# Side-chain substitutions in a minibinder against YwqN

The starting design was a helical minibinder of 64 residues, set against the putative NAD(P)H-dependent FMN-containing oxidoreductase YwqN from Exiguobacterium.

Target: MYTIYGSSRKGNSEWLGVRAFEGIPHVSVDLANTMIQPVEDRRHHGGFLPIGDDYRRIVEEMLEHDDIVFITPIYWYSMSTKMKLFIDRFSESLRDEDLRFRERMQGKRFHLIAVGGDDPKEKGRALVTQFDHIATFLGARLETAILAEGNAPGDVERDTVALAEIDAFREKMSKAWLITIRCG

Starting design: SKKKEKRERILKELEKYLSPAAMAEIRAAVASGMPDDELARLMADIFKANGIKIPLEEIKELLQ

A model of the two together, with the target as the first chain:
């Protein structure tokens, strides 16, 4: 499984990720430690420009995995700026013949783990809908959406519903990996 | 053989998660003909050192 963090700040998102993946084979990237430029949409003037930043390396890594986990704070009822910069570059990837992005995306499972301080289990549903549409458009599906409550570092430890969902997610991903490696 | 093909598939999957040094150690043990029980214990130690908690019995089943 491949995990993409939308924020590098120590806090609730990092804590949830540590719990979700403990003891499980996983690869992760923290987008705050990367250089990803905004997409340059020149589709009517010679197509999308190649950008010599971290995007191509990260999207290639992501495409090697069947399960993609997005971990983001909820900022203004949406994903983080860094996460949005990354996802906007998918328009470039769809037009990169060498990447075969749409073909390689088919059948992938998307998983969303989001943390917000303003009633995220209700008000975070807009973010879930955005990820559902993104996944469906790419021929993937949104299989998991966990909305956790937390503002100050450590607050997510009090959200026992979210923690139970994280633990169930961890168990599910552990079993899925064992099946994959046994059966191919 | 089918056993060798299965093991190469498993090793390729592990390459996604283990360092090149860890993979080289496992591949050297396979190439040297290390007995399966000893290989499973080596893999369990390498997994634990890399934060992967797979029970030894599951690793033994992978090697079957």
């Amino acid at each position: 499984m491949y995990t993409i963090y939308g924020s590098s700040r120590k806090g609730n998102s990092e804590w949830l990720g540590v719990r979700a993946f403990e003891g499980i084979p996983h690869v992760s990237v923290d987008l705050a430690n990367t250089m990803i430029q905004p997409v340059e949409d020149r589709r009517h003037h010679g197509g999308f420009l190649p950008i010599g930043d971290d995007y191509r390396r990260i999207v290639e890594e992501m495409l090697e995995h069947d399960d993609i986990v997005f971990i983001t704070p909820i900022y203004w009822y949406s994903m983080s700026t860094k996460m949005k910069l990354f996802i906007d570059r998918f328009s470039e990837s769809l037009r990169d013949e060498d990447l075969r992005f749409r073909e390689r995306m088919q059948g992938k499972r998307f998983h969303l783990i989001a943390v917000g301080g303003d009633d995220p289990k209700e008000k975070g549903r807009a973010l879930v809908t955005q990820f559902d549409h993104i996944a469906t458009f790419l021929g993937a599906r949104l299989e998991t959406a966990i909305l956790a409550e937390g503002n100050a570092p450590g607050d997510v430890e009090r959200d026992t519903v979210a923690l139970a969902e994280i633990d169930a997610f961890r168990e599910k991903m552990s079993k899925a990996w064992l099946i994959t490696i046994r059966c191919g | 053989s089918k056993k060798k093909e299965k093991r190469e598939r498993i090793l390729k999957e592990l390459e996604k998660y283990l360092s090149p040094a860890a993979m080289a150690e496992i591949r050297a043990a396979v190439a040297s003909g290390m007995p399966d029980d000893e290989l499973a214990r080596l893999m369990a130690d390498i997994f634990k050192a890399n934060g992967i908690k797979i029970p030894l019995e599951e690793i033994k089943e992978l090697l079957q």

Every structure and binding outcome here was computed, and none was measured.

The binder's first and fourth helices lay against the target's C-terminal helix, where binder I10, L14 and L62 met target I181. Binder Y17 reached toward the target's N-terminus, while the loop carrying binder I52, K53 and I54 ran past target G23, P25 and W177. Each new design was built from, and compared with, the best so far, called the incumbent.

## Y17H

Binder Y17 packed against target P25, H26, V27, H65 and W177 and hydrogen-bonded to the backbone of M1. Y17H probably impaired binding severely, so the starting design remained the incumbent. No reliable complex emerged. The smaller, more polar histidine may have neither filled the site nor reached M1.

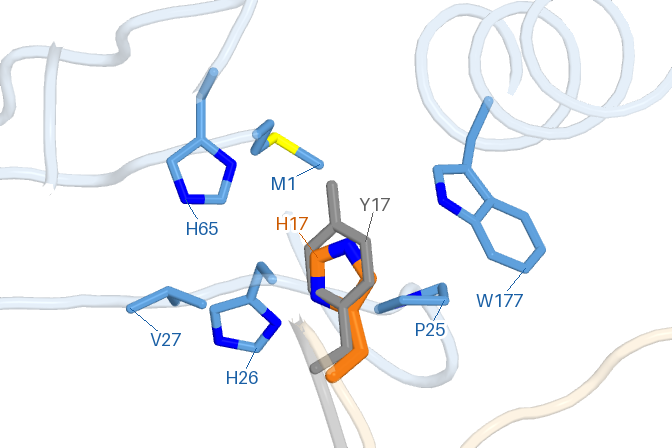
Y17H beside target M1, P25, H65 and W177, with the old side chain gray, the new one orange and target residues blue. Throughout, dashed lines are the polar contacts of just the one model drawn; a bond that most other predictions lack is treated as absent in the text.

## L62I

Binder L62, in the fourth helix, rested on target I181 and R182. The predicted outcome of L62I was a gain of affinity, and this design became the incumbent.

Isoleucine kept the same partners. Elsewhere, binder R9 gained a hydrogen bond to the target's T180 backbone, and binder E13 began to pack against and hydrogen-bond with target W177. Moving the side chain's branch nearer the backbone may have let the first helix settle more closely.

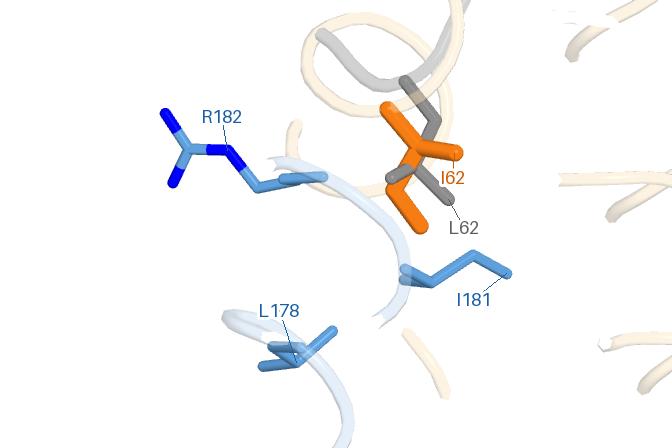
L62I with target L178, I181 and R182.

## G51A/E58N

Binder G51, in a loop, only grazed target G23 and I24, and E58, in the fourth helix, now just brushed target L178. With G51A/E58N installed, the binder was expected to be inferior, and the pair was dropped.

A51 stayed peripheral and N58 packed on target L178, but binder E13 lost its packing against W177. Lost loop flexibility or lost charge could have been responsible; the two were not separated.

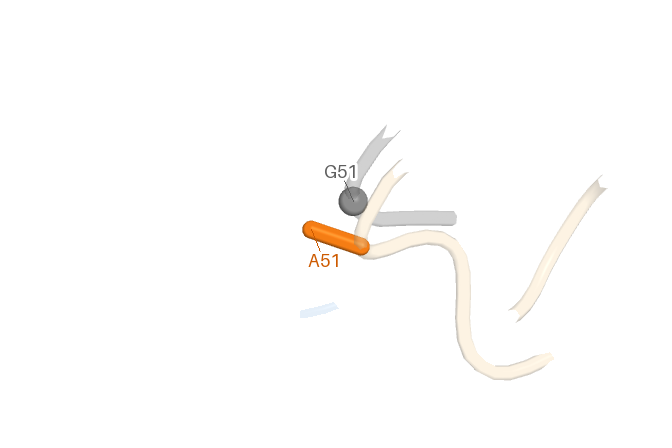
G51A, with no target residue near enough to be drawn.

## S19P/I54Y

Binder S19 sat in a loop without lasting target contact, whereas I54 lay against target W177 and L178. When S19P/I54Y was introduced, predicted binding improved, and both substitutions joined L62I in the incumbent.

Y54 kept the old contacts, extended to target P25 and S174, and hydrogen-bonded to both the backbone and side chain of S174. Binder F47 also gained packing on target W177, and I62 on L178. A large ring with a polar tip plausibly suited this nonpolar patch edged by serine, although P19, still clear of the target, may have helped by stiffening its loop.

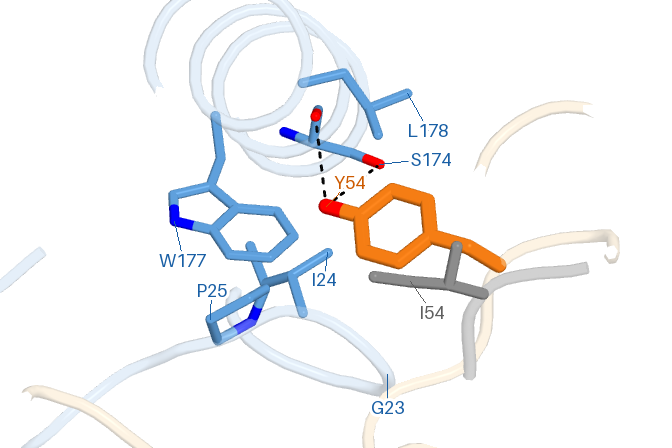
I54Y with target P25, S174, W177 and L178.

## I52V/Y54G

Binder I52 touched target P25, and Y54 spanned P25, S174, W177 and L178. Under I52V/Y54G, modelled binding was far worse, and the incumbent stood. The binder had no dependable placement. Removing the whole tyrosine side chain seemed the likelier cause, though valine also shortened the reach toward P25.

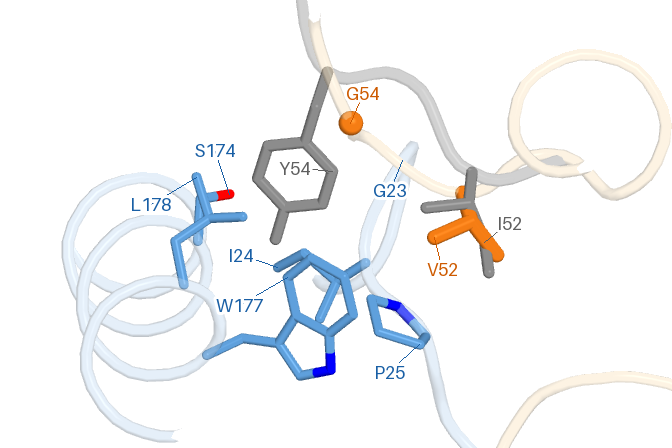
Y54G and I52V near target P25, S174, W177 and L178.

## Y17R/I52R

Binder Y17 and I52 both packed on target P25, with Y17 also bonded to the M1 backbone. Y17R/I52R probably weakened binding greatly and was discarded. No convincing complex formed in the model, perhaps because flexible, charged arginines were poor replacements for side chains covering a nonpolar proline.

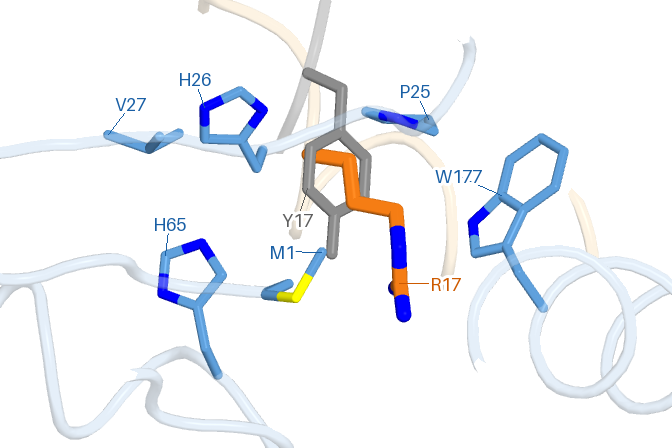
Y17R with target M1, P25, H65 and W177.

## Y17W/K53R

Binder Y17 occupied its site between target M1 and W177, while K53 formed a salt bridge with target E22 and a backbone-to-backbone hydrogen bond with G23. The prediction for Y17W/K53R was a large loss of affinity, and neither was kept.

The binding position became uncertain. Since arginine preserved the positive charge, suspicion fell on tryptophan, which is bulkier than tyrosine and lacks its hydroxyl, but the pairing left this unproven.

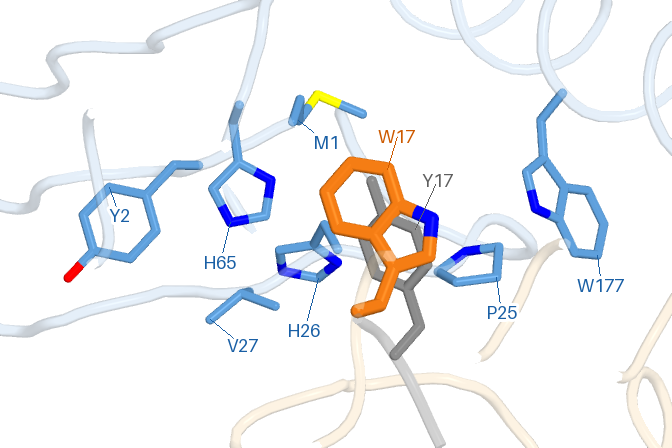
Y17W with target M1, Y2, P25, H65 and W177.

## I62V

Binder I62 now packed against target L178 and I181. With I62V installed, the binder was predicted to be much inferior, so isoleucine stayed.

Valine retained target I181 but lost L178, and binder L14 also lost contact with I181. Removing a single carbon apparently loosened a hydrophobic cluster shared by the binder's first and fourth helices.

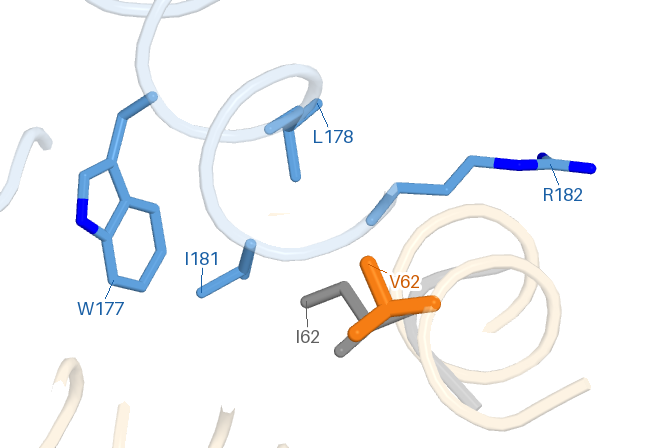
I62V with target W177, L178, I181 and R182.

## Y17F

Binder Y17 combined ring packing against target P25 and its neighbours with a hydrogen bond to M1. When Y17F was introduced, computed binding declined steeply, and the incumbent was unchanged.

No trustworthy pose remained. Phenylalanine lacks only the hydroxyl, which implicated the bond to the target's M1 backbone. Together with the other replacements here, this suggested that the site needed both tyrosine's shape and its polar tip.

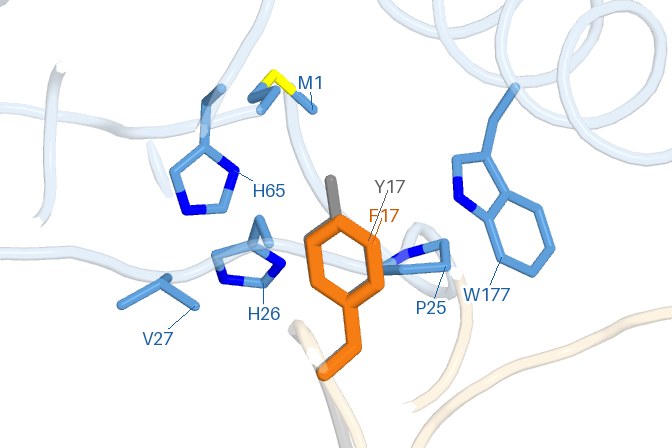
Y17F with target M1, P25, H65 and W177.

## F47Y

Binder F47, in the third helix, leaned on target W177. Under F47Y, predicted binding was much worse, and phenylalanine was retained. The model could not place the binder with confidence. The added hydroxyl may have been crowded or buried without a hydrogen-bonding partner.

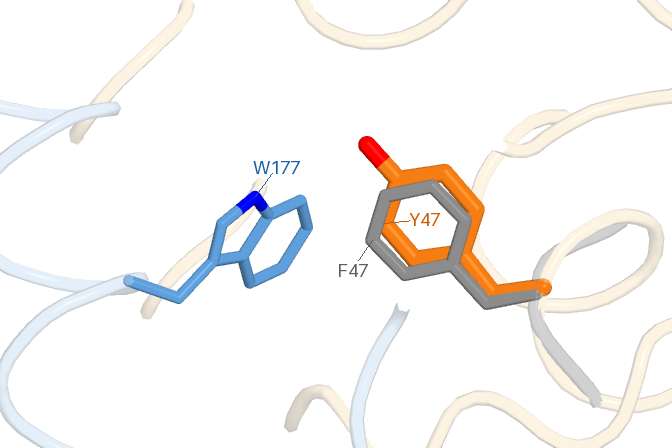
F47Y beside target W177.

## E13M

Binder E13, in the first helix, hydrogen-bonded to target W177 and packed on W177 and I181. E13M probably damaged binding badly and was set aside. No clear binding arrangement survived. Methionine could supply nonpolar packing, but presumably could not replace the carboxylate as an acceptor for the indole NH.

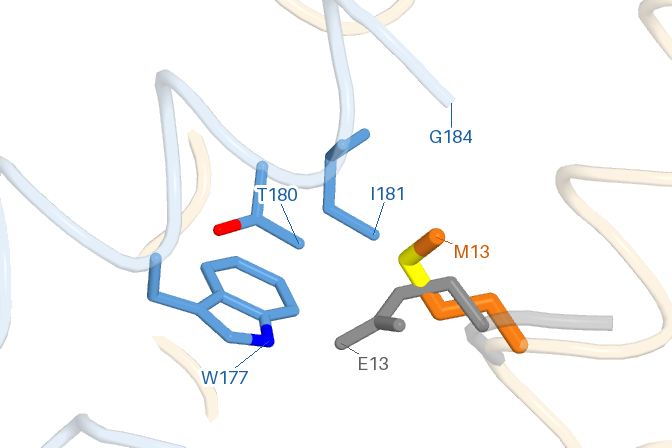
E13M with target W177, T180, I181 and G184.

## E13I/K53N

Binder E13 engaged target W177 and I181, and K53 paired with target E22 while lying against G23. The computed outcome for E13I/K53N was a major loss of affinity, leaving the incumbent in place.

The complex was poorly defined. Isoleucine could not make the hydrogen bond, nor asparagine the salt bridge, and either loss might have contributed.

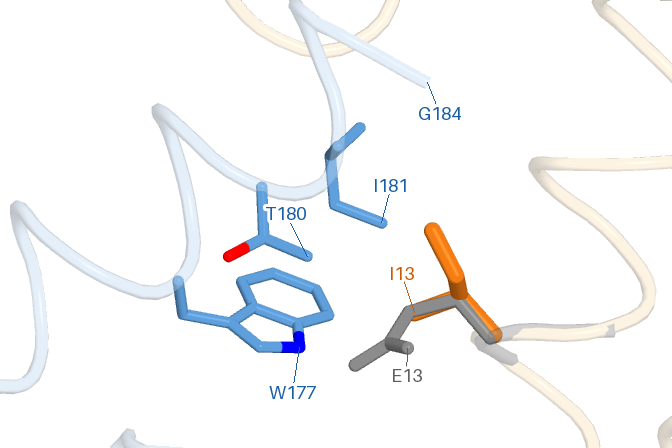
E13I with target W177, T180, I181 and G184.

## E13Q

Binder E13 lay across target I181 and bonded to W177. With E13Q installed, the binder was expected to be far inferior, and the substitution was rejected.

Again no pose was reliable. Glutamine has nearly the same shape and can still accept hydrogen bonds, so the negative charge, absent from every replacement tried here, appeared to matter.

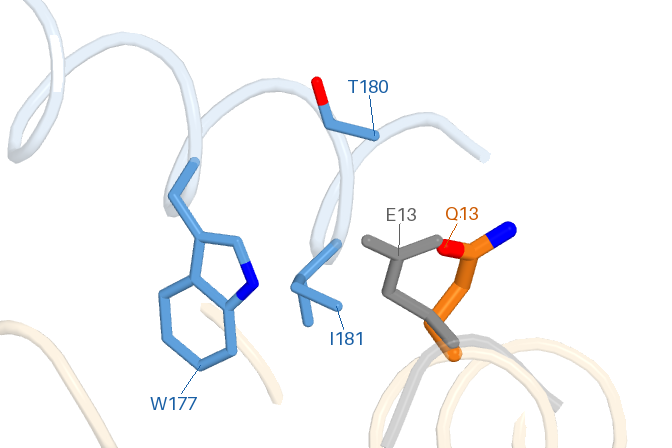
E13Q with target W177, T180 and I181.

## L14M/I62R

Binder L14 packed on target W177 and I181, and I62 on L178 and I181. When L14M/I62R was introduced, modelled binding fell sharply, and the incumbent held. No credible complex was found. A charge in the hydrophobic cluster was the more obvious liability, though methionine's effect was not isolated.

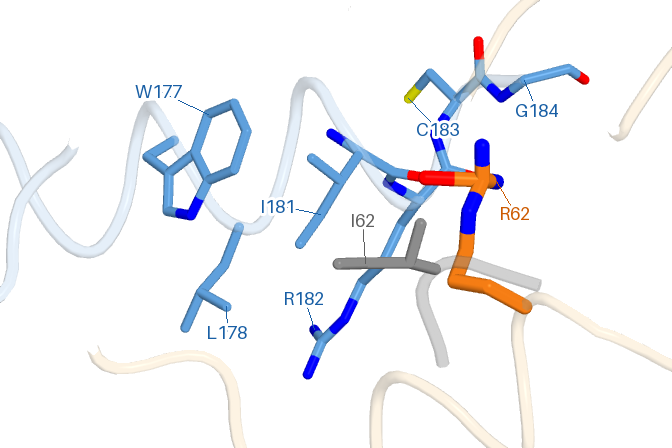
I62R with target W177, L178, I181 and R182.

## R7Y

Binder R7, in the first helix, had no persistent contact with the target. Under R7Y, predicted binding was better, and this design became the incumbent. Tyrosine made no lasting target contact either, so the interface contacts did not explain the gain.

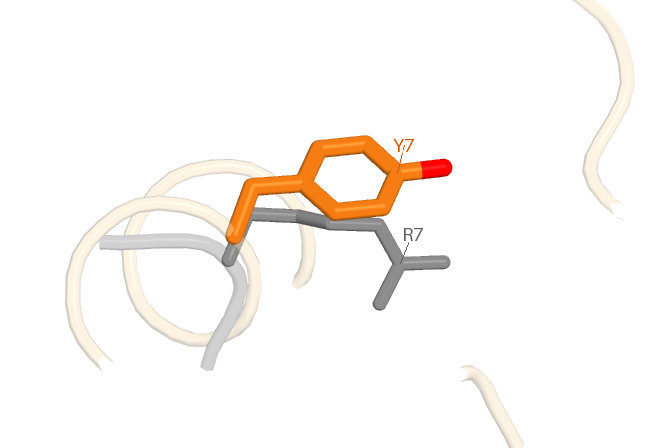
R7Y, with no target residue near enough to be drawn.

## E58L/I62E

Binder E58 packed against target L178, and I62 against L178 and I181. E58L/I62E probably impaired binding heavily and was not carried forward. The binder had no well-supported position. Burying a carboxylate at position 62 may have cost more than leucine could repay at 58.

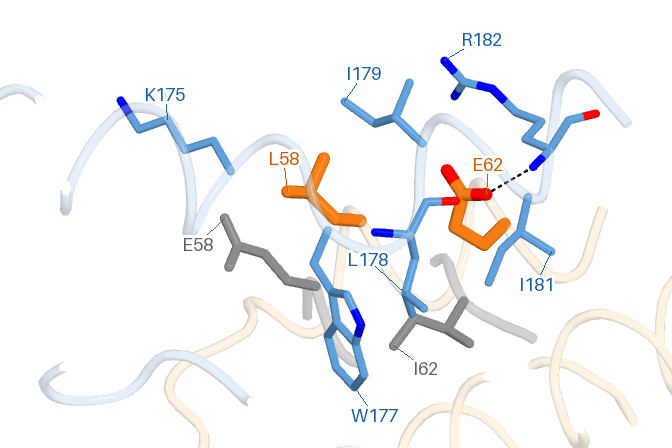
I62E and E58L near target K175, L178, I181 and R182.

## The final design and the target's preferences

The best design carried R7Y/S19P/I54Y/L62I. Its modelled interface was well defined, and its predicted binding was far better than that of the starting design.

Final design: SKKKEKYERILKELEKYLPPAAMAEIRAAVASGMPDDELARLMADIFKANGIKYPLEEIKEILQ

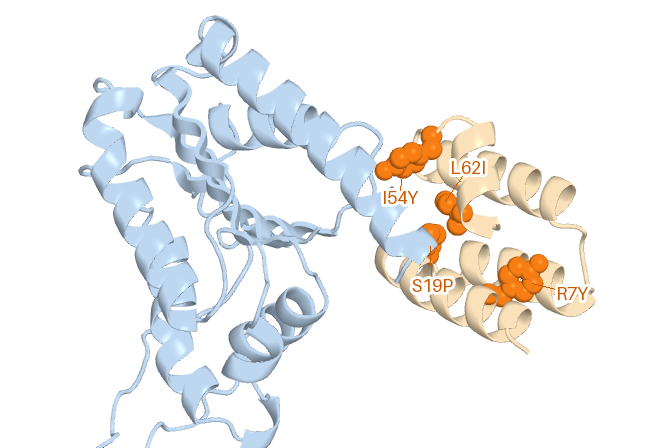
The final complex, with the target pale blue, the binder pale orange and side chains that differ from the start as orange spheres.

The predictions favored a close hydrophobic fit around target W177, L178 and I181, supplied by binder I10, L14, F47, Y54 and I62. At position 62, isoleucine outperformed leucine and valine. At 54, tyrosine, introduced alongside P19, combined packing with hydrogen bonds to target S174.

They also favored precise polar partners: tyrosine at binder position 17 for the target's M1 backbone and the surface around P25, and glutamate at 13 for target W177. Binder R9 and K16 added bonds to the target's backbone, I52 covered P25, and K53 paired with E22, though none was varied alone.

The changes to avoid, by these predictions, were replacing Y17 or E13 even conservatively, adding a hydroxyl to F47, and shortening I62. Paired substitutions also argued, less directly, against stripping the side chain from position 54 or placing a charge at 52 or 62.